Q: A phenylalanine near the start of the target chain is the only aromatic residue in this site. The target is a Roadblock/LAMTOR2 domain-containing protein from an unclassified Polaromonas, and the binder is a 66-residue minibinder with two helices.

Target sequence: MASDEFRAAWARLNEDCPQVQGAVLATREGLLLSASGCLQDEVSAASAADLAERVEQNLSLMVSTQCSELLIWAAPSVWYLTRLAVPCVLMVCATPACRTGALRLAGQNVARQLSQLLVQAELSAREERDCPAP

Starting binder: SEDEEILEKVAKVERVARPYKELFEKISKELREKNGDNIETRYEIIKVYFKLRYAAREELEKELAN

Predicted structure:
């Protein structure tokens, strides 16, 4: 059973970047899917999604490009926000001792891992609806 | 299980959100065609986007409460 895969993803994030204090995975609409550490609440999910969407909408309407990730310095923390291959966002909070390159790489890796999990789940659910076993 | 619950939420989100995404694309195109590409129109499009996004989230919350 796959109940450990999201927890394993969060554990790997912390192994890759020990300065991470929390993380949240949310849908584009702000629905909390999974979280760790200091970001385990609905407000964090809604806020991460709102931030990502406001940046994306403002940039997309002003320039012909898409914003895929953000690094935000907001003392006393550093934040990394990225979109996944599915319509979801990941937001990670780390201490200022964190090297931003390490934070970005760790966030990219876990985002890829989470994207794979979510894509596989979507394909499995679609298969059940389209071709239910007799 | 926690993973199974997360995956069920993803399936519901796609089902519920798709009509809102399609509606936004239609309204955005209509606004640009009718009013042109200017800063006022861009702000109107952003307002529509967030109205539809919040409506989708509200509908999702109702579905998840069941």
């Amino acid at each position: 059973m796959a109940s450990d895969e999201f927890r394993a993803a969060w554990a790997r994030l912390n192994e890759d970047c020990p300065q991470v204090q929390g993380a949240v995975l949310a849908t584009r609409e702000g629905l909390l899917l999974s979280a760790s550490g200091c970001l385990q609440d609905e407000v964090s999910a809604a806020s991460a999604a709102d931030l990502a969407e406001r940046v994306e909408q403002n940039l997309s309407l002003m320039v012909s490009t898409q914003c895929s990730e953000l690094l935000i310095w907001a003392a006393p923390s550093v934040w990394y926000l990225t979109r996944l291959a599915v319509p979801c966002v990941l937001m990670v909070c780390a201490t200022p001792a964190c090297r931003t390159g390490a934070l970005r790489l760790a966030g990219q890796n876990v985002a890829r891992q989470l994207s794979q999990l979510l894509v596989q789940a979507e394909l499995s659910a679609r298969e059940e609806r389209d071709c239910p076993a007799p | 299980s926690e993973d199974e619950e997360i995956l069920e939420k993803v399936a519901k989100v796609e089902r519920v959100a798709r009509p809102y995404k399609e509606l936004f694309e239609k309204i955005s195109k209509e606004l640009r065609e009718k009013n042109g590409d200017n800063i006022e129109t861009r702000y109107e499009i952003i307002k529509v986007y967030f109205k539809l996004r919040y409506a989708a989230r509200e509908e999702l919350e109702k579905e998840l409460a069941n």

How do they fit together?

A: The binder's first helix lies against that residue, target Phe6, and against Leu33 on a target strand. Its second helix meets a polar patch around target Asp50 and Glu53. All structures and binding effects here are computed, not measured, and may be mistaken.

Q: The starting binder is our working design. What happens with Ile46 to Leu?

A: The mutation is predicted to impair binding. Ile46, on the second helix, rests against target Leu61, and with leucine the binder has no reliable placement. The two side chains are the same size, so their different branching may matter.

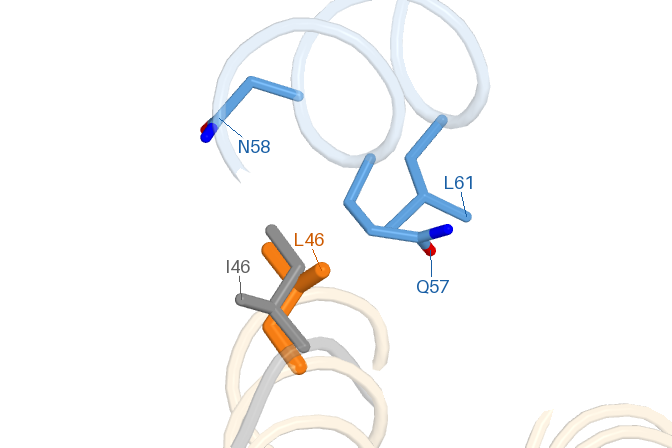
Ile46 to Leu, overlaid on the earlier pose, with the old side chain gray, the new one orange, and target Gln57, Asn58 and Leu61 blue. Each close-up shows one of several predicted models, with close polar atoms joined by dashes; only those that persist from model to model count as bonds in the text.

Q: And Glu2 to Arg?

A: This too is predicted to impair binding. Glu2 forms a salt bridge from the start of the first helix to target Arg7. The candidate's position is uncertain, but swapping attraction for repulsion is a likely cause.

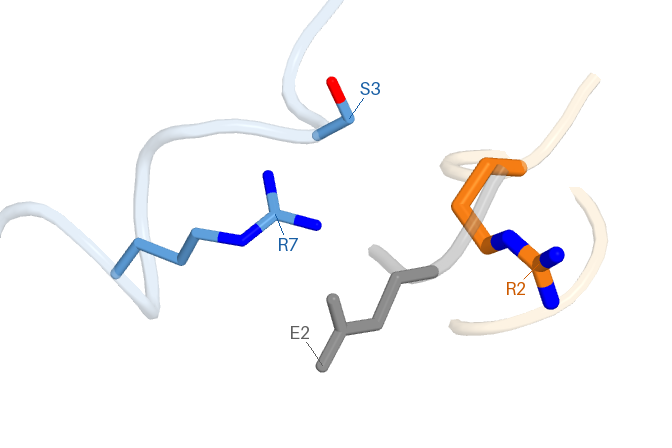
Glu2 to Arg, overlaid on the earlier pose near target Ser3 and Arg7.

Q: What about Ile6 to Tyr?

A: Binding is predicted to be impaired. Ile6 sits against target Phe6 and Leu33, and no dependable arrangement emerges with tyrosine. Its ring and hydroxyl may be too bulky or polar for that hydrophobic spot.

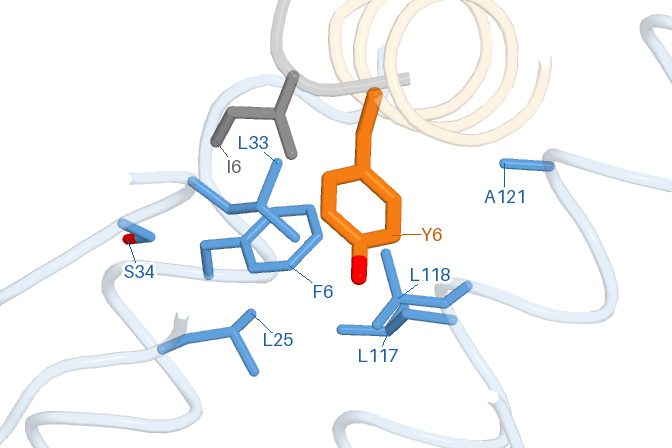
Ile6 to Tyr, overlaid on the earlier pose among target Phe6, Leu33 and Leu118.

Q: How does Arg32 to Val fare?

A: The prediction is impaired binding. Arg32, late in the first helix, only grazes target Leu61, so its contacts hardly explain why this candidate cannot be placed with confidence. Valine's poor fit to helices could contribute.

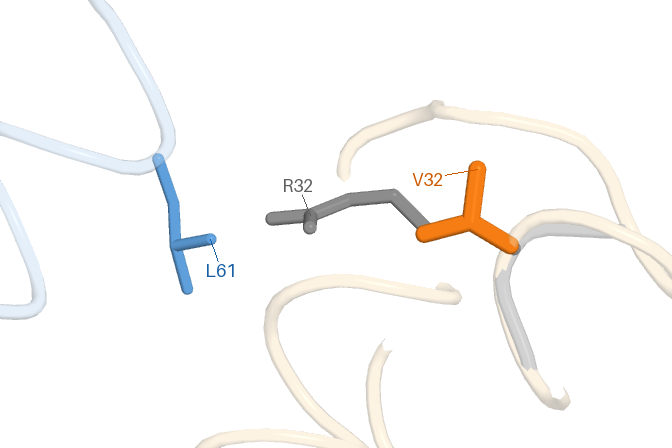
Arg32 to Val, overlaid on the earlier pose beside target Leu61.

Q: What does Leu60 to Ala do?

A: It is predicted to improve binding greatly, and Ala60 enters the working design. Leucine, late in the second helix, presses on target Glu29, whereas alanine just brushes target Leu31. Binder Val13 also gains contact with Leu31, and binder Glu14 stops packing against target Glu122. Removing bulk may let the whole binder settle more comfortably.

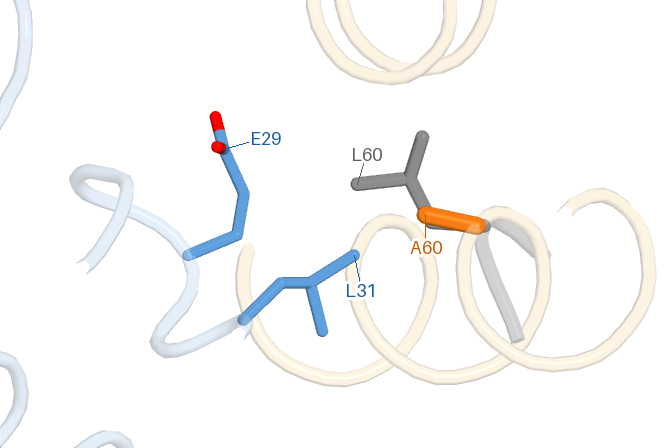
Leu60 to Ala, with target Glu29 and Leu31.

Q: On that background, what about Lys21 to Glu?

A: It is predicted to impair binding severely. Lys21 lies on the first helix near target Arg28, another positive charge, so reversal looks sensible on paper. Yet the candidate has no trustworthy pose, and the contacts do not say why.

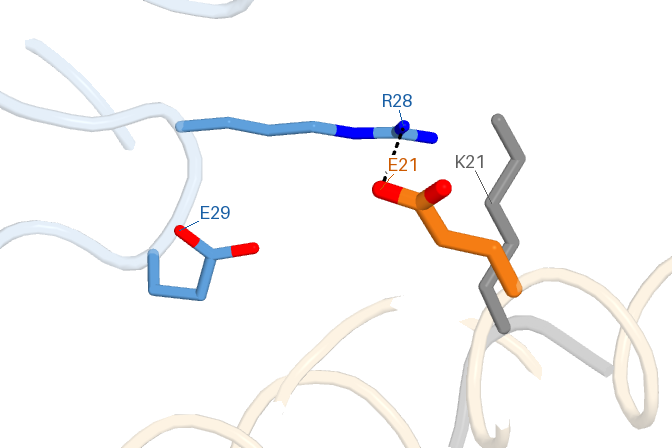
Lys21 to Glu, with target Arg28 and Glu29.

Q: And Lys9 to Arg?

A: A large impairment of binding is predicted. Lys9 hydrogen bonds to the backbone of target Leu32 and lies along target Leu33. Arginine keeps the charge but leaves the placement in doubt, perhaps because its broad, flat tip fits that backbone poorly.

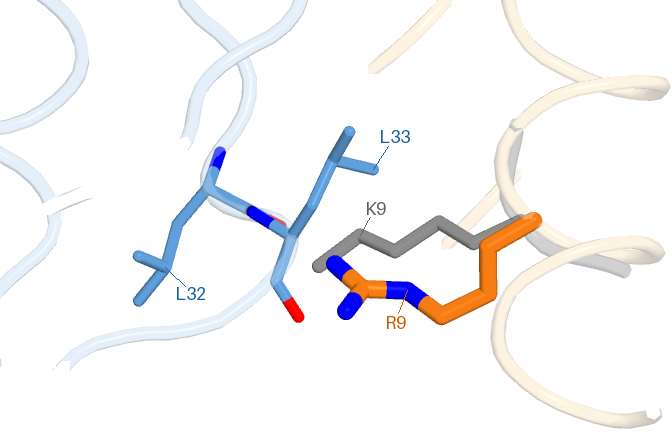
Lys9 to Arg, overlaid on the earlier pose beside target Leu32 and Leu33.

Q: Suppose Lys9 to Arg comes with Val13 to Ala and Arg18 to Gln?

A: Together they are predicted to impair binding sharply. Besides Lys9's backbone bond, this puts at risk Val13's packing on target Thr27 and Leu31, and Arg18's on target Arg129. No reliable pose results. Since Arg9 is damaging alone, the other two mutations cannot be judged.

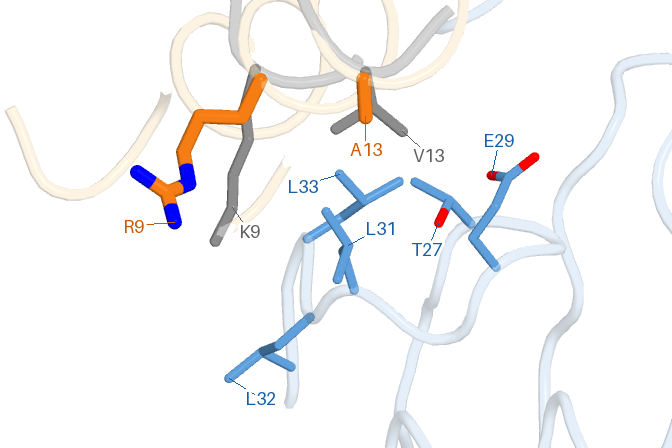
Val13 to Ala and Lys9 to Arg, overlaid on the earlier pose near target Thr27, Leu31 and Leu33.

Q: What of Asp3 to Ser, Ile6 to Leu and Phe50 to Leu?

A: This candidate is predicted to impair binding greatly. Asp3 lies along target Ser3 through Phe6 and hydrogen bonds to the Glu5 backbone there. Ile6 meets target Phe6 and Leu33, while Phe50 covers target Glu53, Arg54 and Gln57. With both helices altered and the new arrangement uncertain, no single mutation takes the blame.

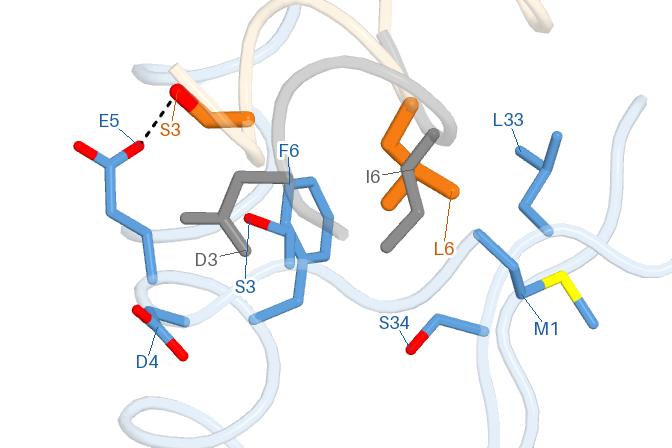
Asp3 to Ser and Ile6 to Leu, with target Ser3, Glu5, Phe6 and Leu33.

Q: How about Val13 to Glu?

A: Binding is predicted to be badly impaired. Val13 nestles against target Thr27 and Leu31, and glutamate gives no settled pose. It probably forces a charge into a largely nonpolar contact, close to target Glu29.

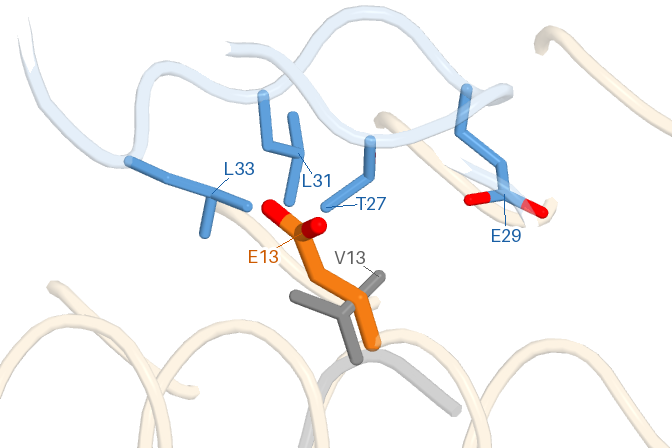
Val13 to Glu, overlaid on the earlier pose among target Thr27, Glu29 and Leu31.

Q: What follows from Ala17 to Thr, Arg18 to His and Arg53 to Val?

A: The set is predicted to impair binding heavily. Ala17 touches target Glu29, and Arg18 touches target Arg129. From the second helix, Arg53 makes a salt bridge with target Asp50 and a hydrogen bond to the backbone of target Arg28. Valine's side chain can do neither, though any of the three mutations could underlie the candidate's uncertain placement.

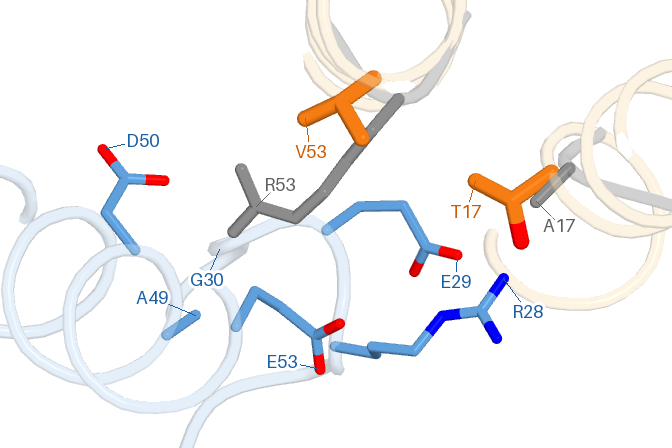
Arg53 to Val and Ala17 to Thr, overlaid on the earlier pose near target Arg28, Glu29 and Asp50.

Q: And Arg53 to Tyr alone?

A: That is also predicted to impair binding greatly. Tyrosine offers bulk but no positive charge for target Asp50, and no convincing pose emerges. With target Glu29 and Glu53 also surrounding Arg53, this acidic patch seems to need a long, basic side chain.

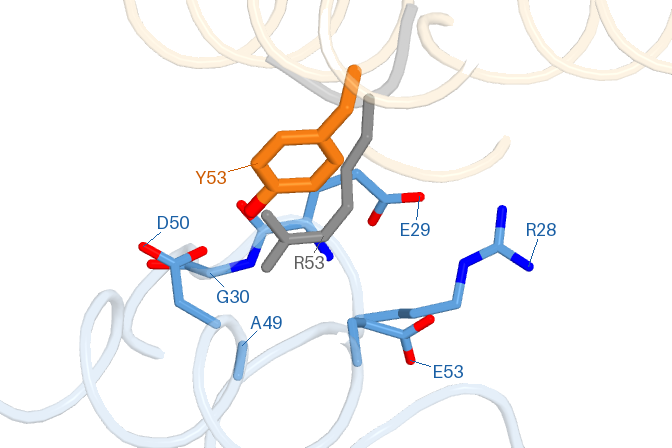
Arg53 to Tyr, overlaid on the earlier pose among target Glu29, Asp50 and Glu53.

Q: What does Leu7 to Ile change?

A: Predicted binding is about the same, so the working design keeps leucine. Leu7 reaches target Met1, Phe6, Leu118 and Ala121, while isoleucine retains only Ala121. Binder Arg15 also loses its salt bridge to target Glu128. Apparently that packing is not essential.

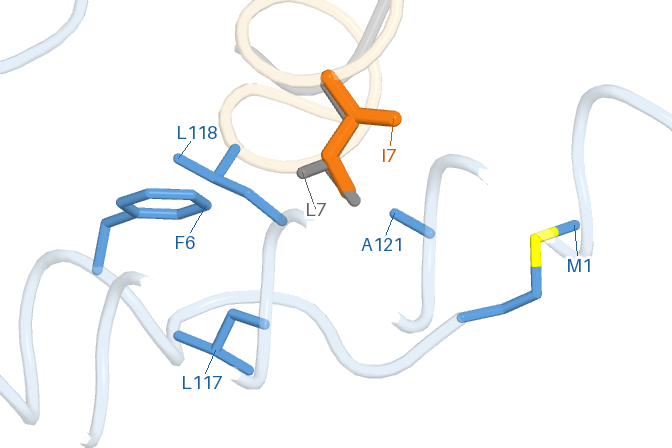
Leu7 to Ile, with target Met1, Phe6, Leu118 and Ala121.

Q: What about Arg15 to Asn?

A: It is predicted to impair binding strongly. Arg15 pairs with target Glu128, whereas the shorter, neutral asparagine makes no lasting contact. Lost reach and charge may both matter, but the Ile7 candidate drops the same bridge at little cost, so the bridge alone is an incomplete explanation.

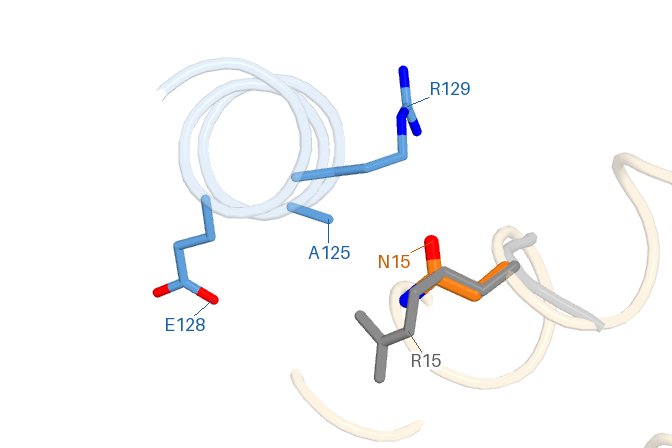
Arg15 to Asn, with target Ala125, Glu128 and Arg129.

Q: How does Val10 to Phe fare?

A: Binding is predicted to improve, and Phe10 joins the working design. Valine touches target Leu33 and Leu118. The ring keeps both and extends to target Val86, Pro87, Cys88, Ala121 and Glu122, apparently filling a mostly hydrophobic hollow. Binder Glu14 now meets target Pro87 too, though it also nears the like charge of target Glu29.

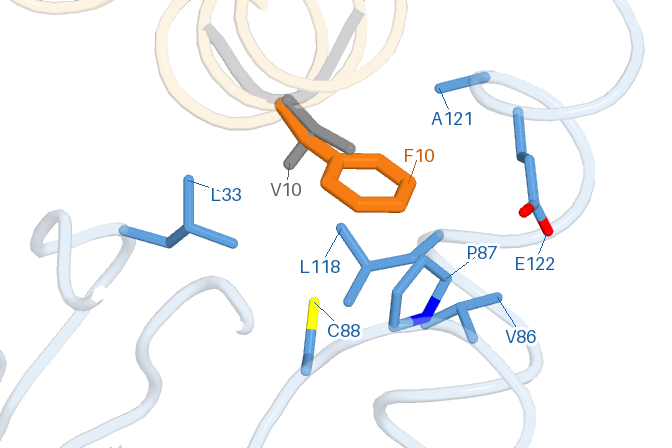
Val10 to Phe, with target Leu33, Val86, Pro87, Cys88 and Leu118.

Q: And Arg18 to His by itself?

A: The mutation is predicted to impair binding severely. Arg18 now sits near target Arg126, a seemingly unfavorable pairing. Histidine instead lies against target Glu29, and the binder adopts a different pose. That shift may be the cost, though the contacts do not show why arginine is preferred.

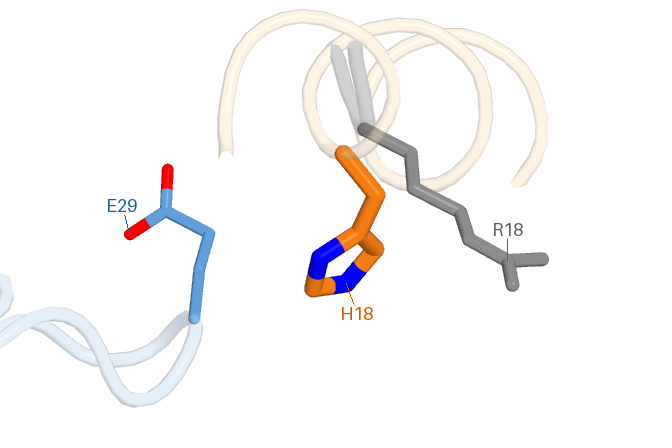
Arg18 to His beside target Glu29, with the old binder overlaid on the new pose.

Q: What happens with Leu7 to Lys, Glu14 to Leu and Glu61 to Lys?

A: They are predicted to improve binding, and all three are carried forward. Lys7 keeps contact with target Phe6 but gives up target Leu118 and Ala121. Leu14 holds on to target Pro87, removes the charge conflict with target Glu29 and Glu122, and packs against target Glu122 and Ala125. Lys61 only skims target Leu31, where glutamate rests more fully. Elsewhere, binder Arg53 gains a hydrogen bond to the backbone of target Ala49, while binder Arg42 leaves target Leu61. Relief of repulsion is a plausible reason, but no mutation is tested separately.

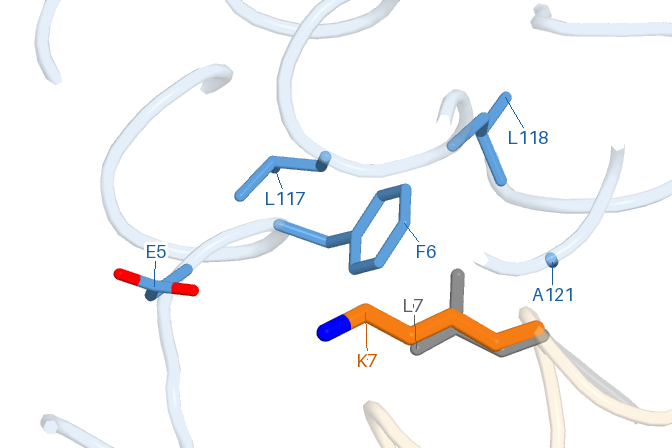
Leu7 to Lys, with target Phe6, Leu118 and Ala121.

Q: What about Tyr54 to Phe?

A: Predicted binding is essentially unchanged, and tyrosine stays. Tyr54, on the second helix, makes only glancing contact with target Asp50 and Arg54, and phenylalanine makes no steady contact. The hydroxyl bonds to Asp50 in the starting binder but seems to add little here.

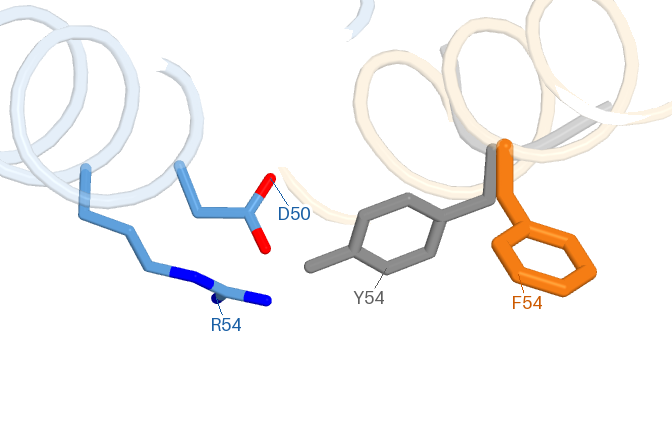
Tyr54 to Phe, with target Asp50 and Arg54.

Q: Which design comes out best overall?

A: The one carrying Leu7 to Lys, Val10 to Phe, Glu14 to Leu, Leu60 to Ala and Glu61 to Lys. It is predicted to bind far better than the start, with a confidently modelled interface.

Its sequence: SEDEEIKEKFAKVLRVARPYKELFEKISKELREKNGDNIETRYEIIKVYFKLRYAAREEAKKELAN

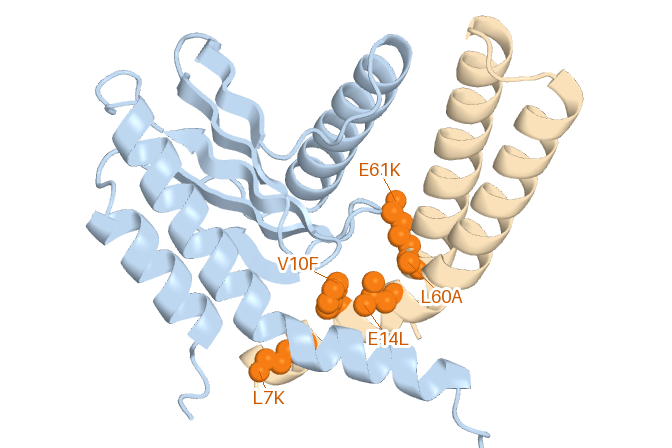
The whole final complex, with the target pale blue, the binder pale orange, and side chains that differ from the start as orange spheres.

Q: So what does this target want from a binder?

A: On the first helix, the predictions favor a fitted hydrophobic stripe: Ile6 against target Phe6 and Leu33, aromatic Phe10 reaching target Val86 through Cys88, and Val13 on target Thr27 and Leu31. Leu14 extends it, though its support comes from a combined candidate. Around the stripe, they favor acidic Glu2 for target Arg7, Lys9 for the backbone of target Leu32, and long, basic Arg15 near target Glu128.

On the second helix, they favor Ile46 against target Leu61, positive Arg53 in the acidic patch around target Asp50, and small Ala60 beside target Leu31. Binder positions 7 and 54 look more forgiving.

The predictions argue against a charge at binder position 13, tyrosine at 6 or 53, and leucine's bulk at 60. They also favor keeping binder Arg18, Lys21 and Arg32, whose contacts do not explain their value. Even conservative swaps deserve caution, since arginine at 9 and leucine at 46 are both predicted to impair binding.